User: The target is a DUF1573 domain-containing protein from Bacteroidia.

Target sequence: MRTFSLLLIALFVGSFTFAQDEPGPVISFDRELHDYGTILTDNVPEGKLTFFVYNTGTEPLVLSNVRACCGTRVNDYTKEPVAPADTGFVEVEFRIVPRPHRIRRTVTIQSNAVNRQTAILRIQGEVTEPESTEILQED

Starting binder: PEYIGHLARPFKENIVLEASFFYDEDEEEILVDQSLIKYDENGNKVFLNGDYNDYYYENFSYDDIEKLYEIIDEMVEEMEDYYYEYIAQ

The two are predicted to dock like this:
Amino acid sequence: MRTFSLLLIALFVGSFTFAQDEPGPVISFDRELHDYGTILTDNVPEGKLTFFVYNTGTEPLVLSNVRACCGTRVNDYTKEPVAPADTGFVEVEFRIVPRPHRIRRTVTIQSNAVNRQTAILRIQGEVTEPESTEILQED
Amino acid sequence: PEYIGHLARPFKENIVLEASFFYDEDEEEILVDQSLIKYDENGNKVFLNGDYNDYYYENFSYDDIEKLYEIIDEMVEEMEDYYYEYIAQ
Repeated sequence: MRTFSLLLIALFVGSFTFAQDEPGPVISFDRELHDYGTILTDNVPEGKLTFFVYNTGTEPLVLSNVRACCGTRVNDYTKEPVAPADTGFVEVEFRIVPRPHRIRRTVTIQSNAVNRQTAILRIQGEVTEPESTEILQED
Repeated sequence: PEYIGHLARPFKENIVLEASFFYDEDEEEILVDQSLIKYDENGNKVFLNGDYNDYYYENFSYDDIEKLYEIIDEMVEEMEDYYYEYIAQ
């Protein structure tokens, strides 16, 4: 009777072995959207951002390609493998002009992550003129 | 995010905007990975990405850069229509 119970436990251990999650590097970020919200033309922030890259998986994460376009520069990113439970980074820079316009920029990150091999980070905001006079709004 | 397509549009003389589009199910949004390509006098491609940041501000007005992002908005709208008509269940 007791020996059969030990055999059943061994079968459950075998079952758990067969149902294991697939190990691998898993990429995540401190944020996938950086939203400036409303920026006033007389108080424009510096357009330099750092995104932190987390490896929440079980194997080293390698950023194979980090790119941006159209006036956004990739200043630096973690070139070394990011160990499990460790943190890398991507730093970008662009100009925020002091004129009314929308900010819409992207940063593309390719890696060996098993959850997604291509990640796209977004940067948004709206640059607007401040109210320059006491505005008599129409009711 | 899932790759859903690719578009290209002229931007200026000898300059083309190329973009790859992805759908993010969690945010229900189209994401864009774009490149600006300049064709030189011999027809060779120059990718105006990364290290060409100063090129944009030396060669484009701020109005030109805003127009570039308007073209991207139009392409996103086109890809949204395509996604819902031909890909989404």

Advisor: All structures and outcomes here are model predictions, untested by experiment.

User: The first step mutates the binder from D to Q at position 73, in helix 2, where D73 forms a salt bridge with the target's R104. What happens?

Advisor: The variant is predicted to bind more weakly, and the model cannot place it reliably on the target. Glutamine can hydrogen bond but has no charge, so losing the attraction to arginine is the likely cause. The starting design remains the baseline.

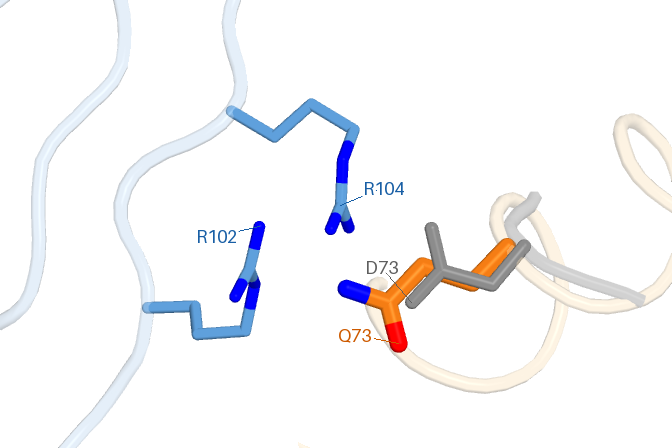
D to Q at position 73, overlaid on the earlier pose near the target's R102 and R104, with the old side chain gray, the new one orange and target residues blue. These views use one predicted model apiece and draw its polar contacts as dashes; some don't hold up in repeat predictions, and the text doesn't count them.

User: The binder's F22, in strand 2, rests against the target's I120. What about F to Y at position 22?

Advisor: Computed binding is about the same. Y22 meets I120 too, so the ring probably does the work and the hydroxyl adds little. The baseline keeps F22.

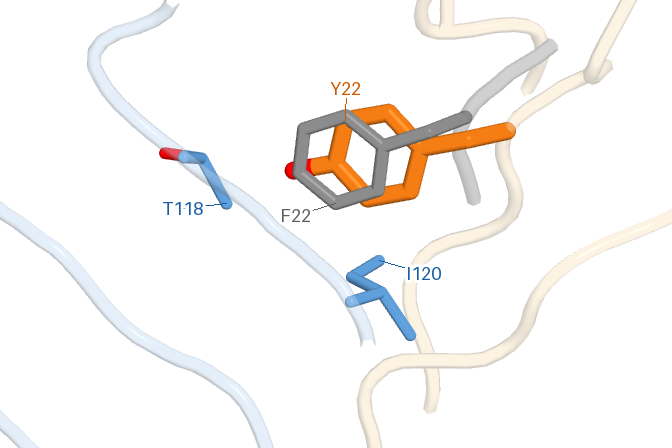
F to Y at position 22, with the target's T118 and I120.

User: Next is P to M at position 1, where the binder's terminal proline touches the target's R116.

Advisor: The predicted effect is positive, and this becomes the baseline. M1 lies against the target's I120, a plausible partner for a flexible, nonpolar side chain. Other contacts may help: the binder's Y57 gains the target's G71 and R95 backbone, and the binder's V76 reaches the target's R104.

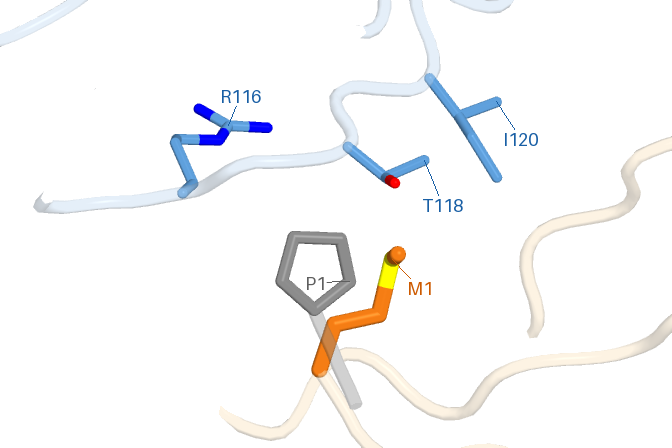
P to M at position 1, with the target's R116, T118 and I120.

User: In helix 2, the binder's Y69 hydrogen bonds to the target's C70 backbone and touches C70, R104 and R105. How does Y to D at position 69 fare?

Advisor: It is predicted to bind much more tightly and is carried forward. D69 forms a salt bridge with the target's R105 and a hydrogen bond with H101. A small acid seems to suit this basic stretch better than a bulky ring. Nearby contacts shift too, with the binder's Y56 giving up its bond to the target's C70 backbone and the binder's N49 gaining one to the target's A68.

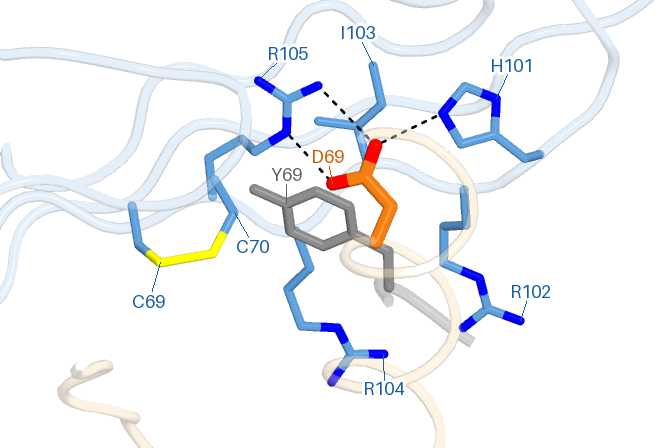
Y to D at position 69, with the target's C69, C70 and H101 through R105.

User: What about E to Y at position 58, in helix 1? The binder's E58 has a salt bridge with the target's R73.

Advisor: The mutation is predicted to be tolerated, without a clear gain, so it is set aside. Y58 lies against R73. Aromatic rings can interact favorably with arginine, which may offset the lost charge pair.

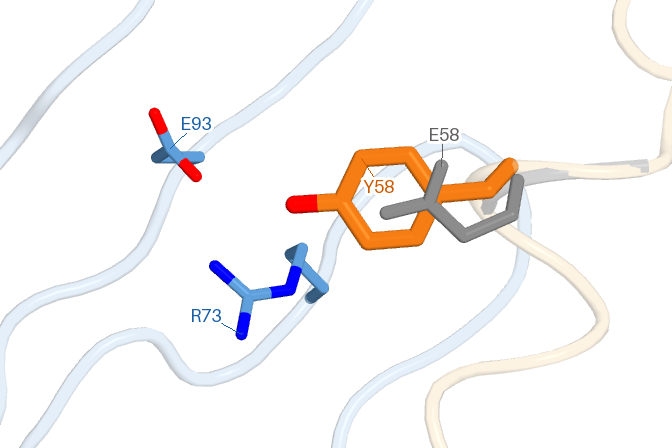
E to Y at position 58, with the target's R73 and E93.

User: The binder's loop residue S61 only grazes the target's R95. What does S to Y at position 61 do?

Advisor: Computed binding goes down sharply, and S61 stays. Y61 finds no lasting partner, while the binder's Y57 loses the target's G71 and T72, and the binder's E80 loses its salt bridge to the target's R104. The ring may disturb the loop between the helices, though the contacts do not fully explain so large a drop.

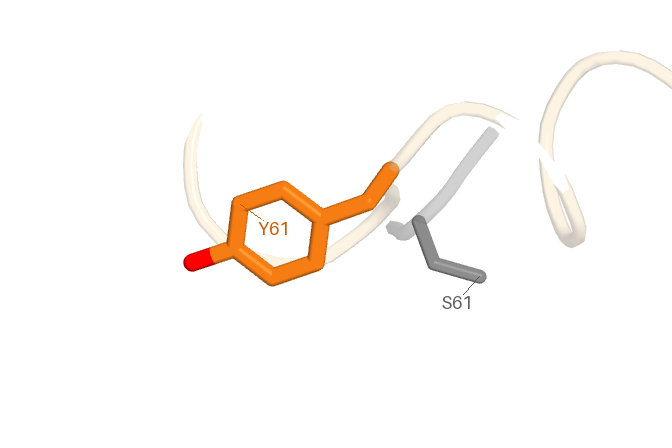
S to Y at position 61, with no target residue near enough to draw.

User: This step combines Y to F at position 56 with D to Y at position 69. The binder's Y56, in helix 1, hydrogen bonds to the target's backbone at A68 and T72, and D69 engages the target's H101 and R105.

Advisor: By the model, this variant is far less likely to bind, so the baseline holds. F56 touches the target's C70 but has no hydroxyl for those bonds. Y69 returns to the target's C70, R104 and R105, without the salt bridge. Undoing the earlier gain at position 69 is a likely cause, but this step cannot separate the mutations.

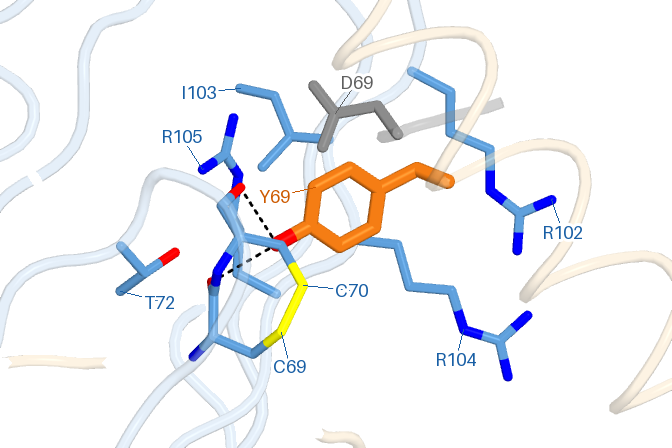
D to Y at position 69, with the target's C69, C70, T72 and R102 through R105.

User: The binder's M1 now contacts the target's T118 and I120. What about M to E at position 1?

Advisor: That is predicted to be damaging, and M1 is retained. E1 merely brushes the target's R116 and T118 and leaves I120. Since proline also misses I120 and fares worse than methionine, nonpolar reach to that residue seems to matter.

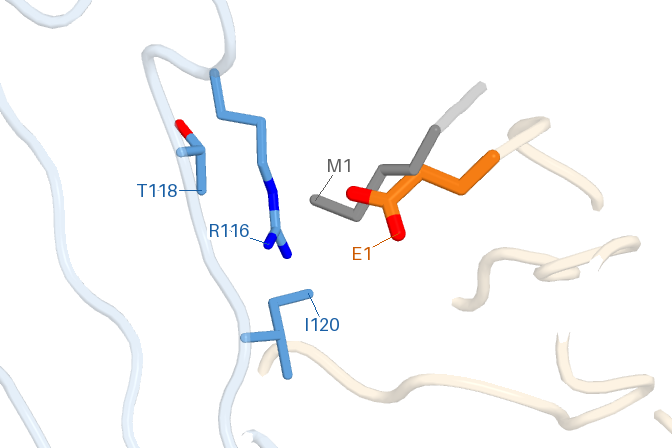
M to E at position 1, with the target's R116, T118 and I120.

User: Now take E to D at position 58 with L to M at position 68. The binder's E58 pairs with the target's R73, and L68, in helix 2, touches the target's C70.

Advisor: The predicted effect is neutral, and neither is kept. D58 preserves the salt bridge and M68 still meets C70. Each mutation conserves the chemistry, which probably explains the similar result.

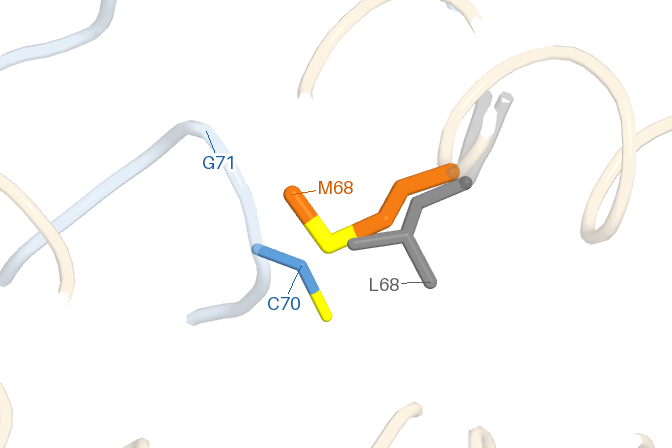
L to M at position 68, with the target's C70 and G71.

User: What about V to F at position 32 with E to Y at position 58? The binder's V32, in strand 3, makes a backbone hydrogen bond to the target's T106, and E58 pairs with the target's R73.

Advisor: Computed binding goes up, and both enter the baseline. F32 keeps the backbone bond and adds side chain contact with the target's R104 and T106. Y58 lies against R73, and the binder's Y57 gains a bond to the target's F94 backbone. Because Y58 alone is neutral, the larger surface of F32 is the likelier source, though the two may cooperate.

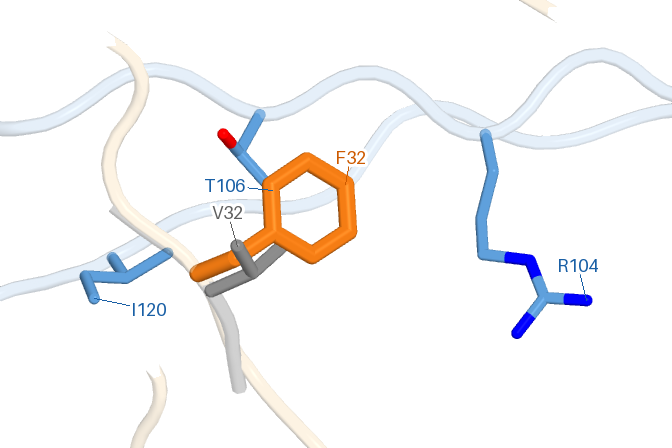
V to F at position 32, with the target's R104, T106 and I120.

User: Next come D to N at position 51 and I to F at position 72. The binder's D51, in a loop, hydrogen bonds to the target's Y77, while I72, in helix 2, just skims the target's R104.

Advisor: The pair is predicted to bind more weakly and is dropped. N51 bonds to the target's N65 instead, and F72 settles against R104. Meanwhile the binder's F32 loses both R104 and its backbone bond to the target's T106. The rings may compete for one arginine, but the change at position 51 could also be responsible.

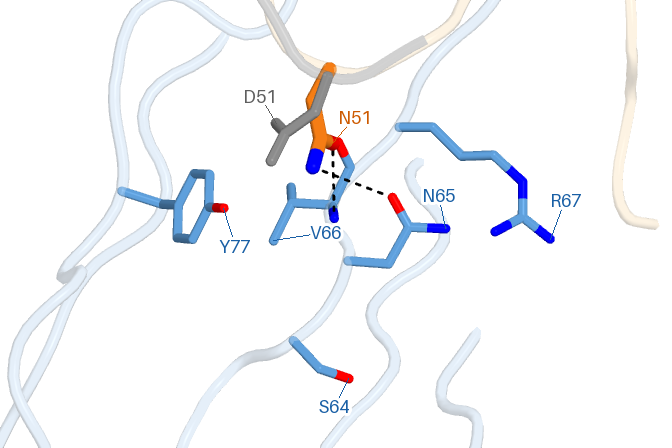
D to N at position 51, with the target's S64 through R67 and Y77.

User: In helix 2, the binder's I65 sits against the target's G71 and V97. How does I to L at position 65 compare?

Advisor: Computed binding hardly moves, so I65 stays. L65 keeps V97 and touches the target's R95 in place of G71, while the binder's Y56 loses some contacts. Either nonpolar shape appears to fit.

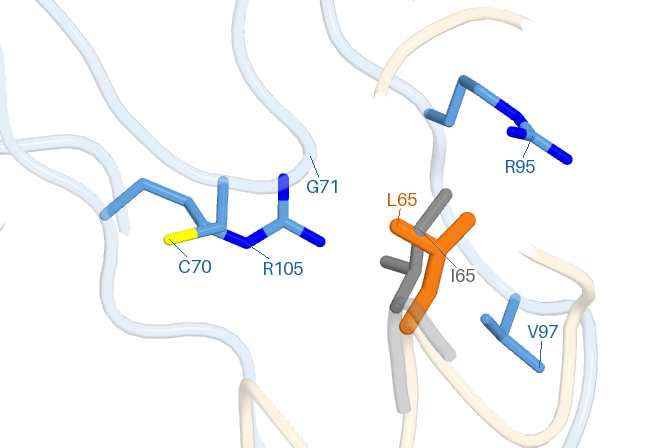
I to L at position 65, with the target's C70, G71, R95, V97 and R105.

User: And I to E at position 65, starting from the same contacts with the target's G71 and V97?

Advisor: The predicted effect is strongly negative, and the model finds no dependable arrangement for the complex. Despite the arginines nearby, this spot probably needs a nonpolar side chain, since burying a charge against valine and glycine is costly. The baseline is unchanged.

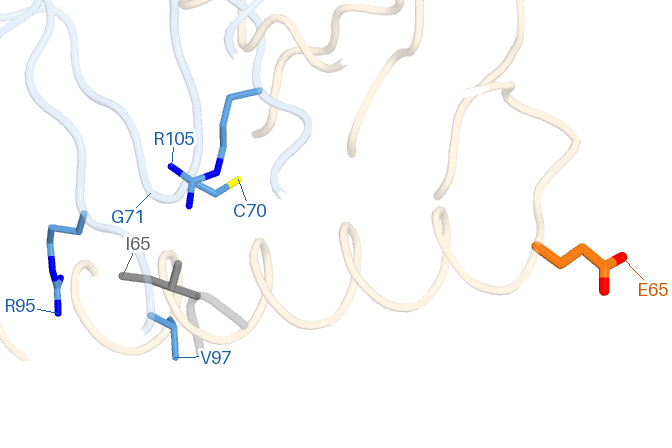
I to E at position 65, overlaid on the earlier pose near the target's C70, G71, R95, V97 and R105.

User: Consider Y to M at position 62 with E to W at position 66, both in helix 2. The binder's Y62 touches the target's V97 and P98, and E66 touches V97 and forms a salt bridge with the target's R99.

Advisor: Together they are predicted to be tolerated, with no advantage, and are not adopted. M62 retains only V97. W66 spreads across the target's V97, R99 and H101 and hydrogen bonds to the P100 backbone. That added surface may balance the lost salt bridge and P98 contact.

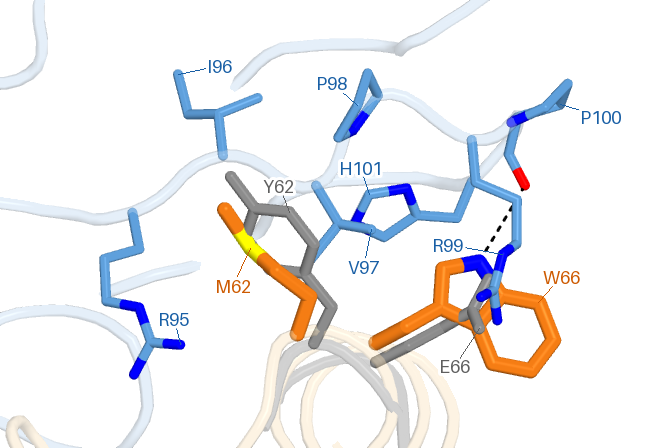
Y to M at position 62 and E to W at position 66, with the target's R95 through H101.

User: What about L to F at position 17 with F to V at position 32? The binder's L17, in strand 2, lightly touches the target's C69 and C70. F32 lies against the target's R104 and T106, with a backbone bond to T106.

Advisor: The model makes this variant less likely to bind, and the baseline stands. F17 contacts C70, but V32 only grazes the target's T106 and I120. This fits the idea that the ring at position 32 matters, although F17 may share the blame.

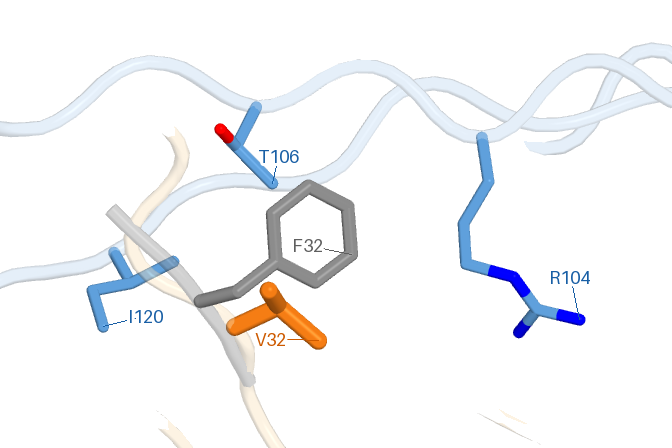
F to V at position 32, with the target's R104, T106 and I120.

User: This step pairs Y to F at position 56 with V to L at position 76. The binder's Y56 bonds to the target's backbone at A68 and T72 and touches C69, C70, T72 and R73. The binder's V76, in helix 2, touches the target's R104.

Advisor: Predicted binding is essentially unchanged, and neither is carried forward. L76 keeps R104, while F56 has no stable target contact. The contacts do not explain why that loss costs so little. Unless L76 compensates, it suggests that the earlier drop involving F56 comes mainly from position 69.

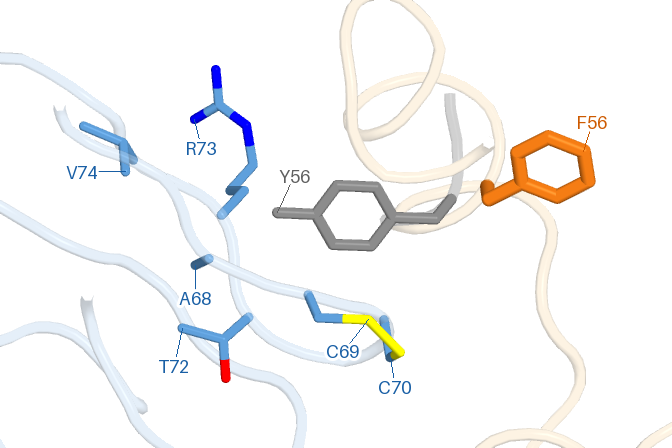
Y to F at position 56, with the target's A68, C69, C70, T72, R73 and V74.

User: Then there is L to F at position 68 with E to D at position 80, both in helix 2. The binder's L68 touches the target's C70, and E80 has only slight contact with the target's R104.

Advisor: Computed binding stays level, as does the baseline. F68 still meets C70, and D80 has no consistent partner. Position 68 seems to accept various nonpolar shapes, and position 80 probably has little to lose.

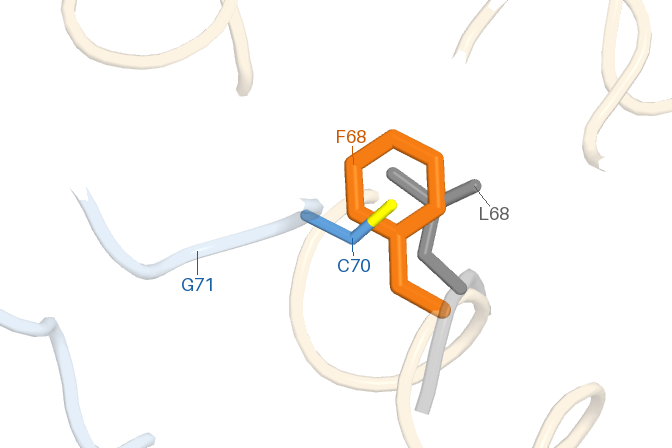
L to F at position 68, with the target's C70 and G71.

User: Which design is best overall?

Advisor: It is the baseline carrying P to M at position 1, V to F at position 32, E to Y at position 58 and Y to D at position 69. It is predicted to bind far more tightly than the starting design, with a confidently modelled interface.

Final binder: MEYIGHLARPFKENIVLEASFFYDEDEEEILFDQSLIKYDENGNKVFLNGDYNDYYYYNFSYDDIEKLDEIIDEMVEEMEDYYYEYIAQ

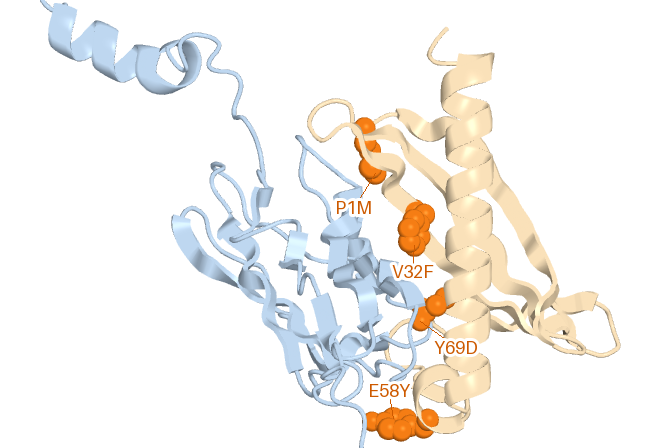
The whole final complex, with the target pale blue, the binder pale orange and side chains that differ from the start as orange spheres.

User: What does this target want from a binder?

Advisor: The predictions favor acids on helix 2 facing the target's basic stretch, with the binder's D69 at the target's R105 and H101, and D73 at the target's R104. They also favor nonpolar contact: methionine at binder position 1 for the target's I120, isoleucine or leucine at 65 for the target's V97, and probably phenylalanine at 32 for the target's R104 and T106.

The binder's D33, Y57 and D63 also line the modelled interface, meeting the target's R67, the F94 backbone and R99 respectively, but no step tests them. There is more freedom elsewhere on the binder, with F or Y at position 22, an acid or tyrosine at 58, and L, M or F at 68.

The predictions argue against glutamate at binder positions 1 and 65, tyrosine at 61 and 69, and removing the charge at 73. Even on this arginine-rich surface, an acid appears useful only where it can pair with a positive charge without displacing a needed nonpolar contact.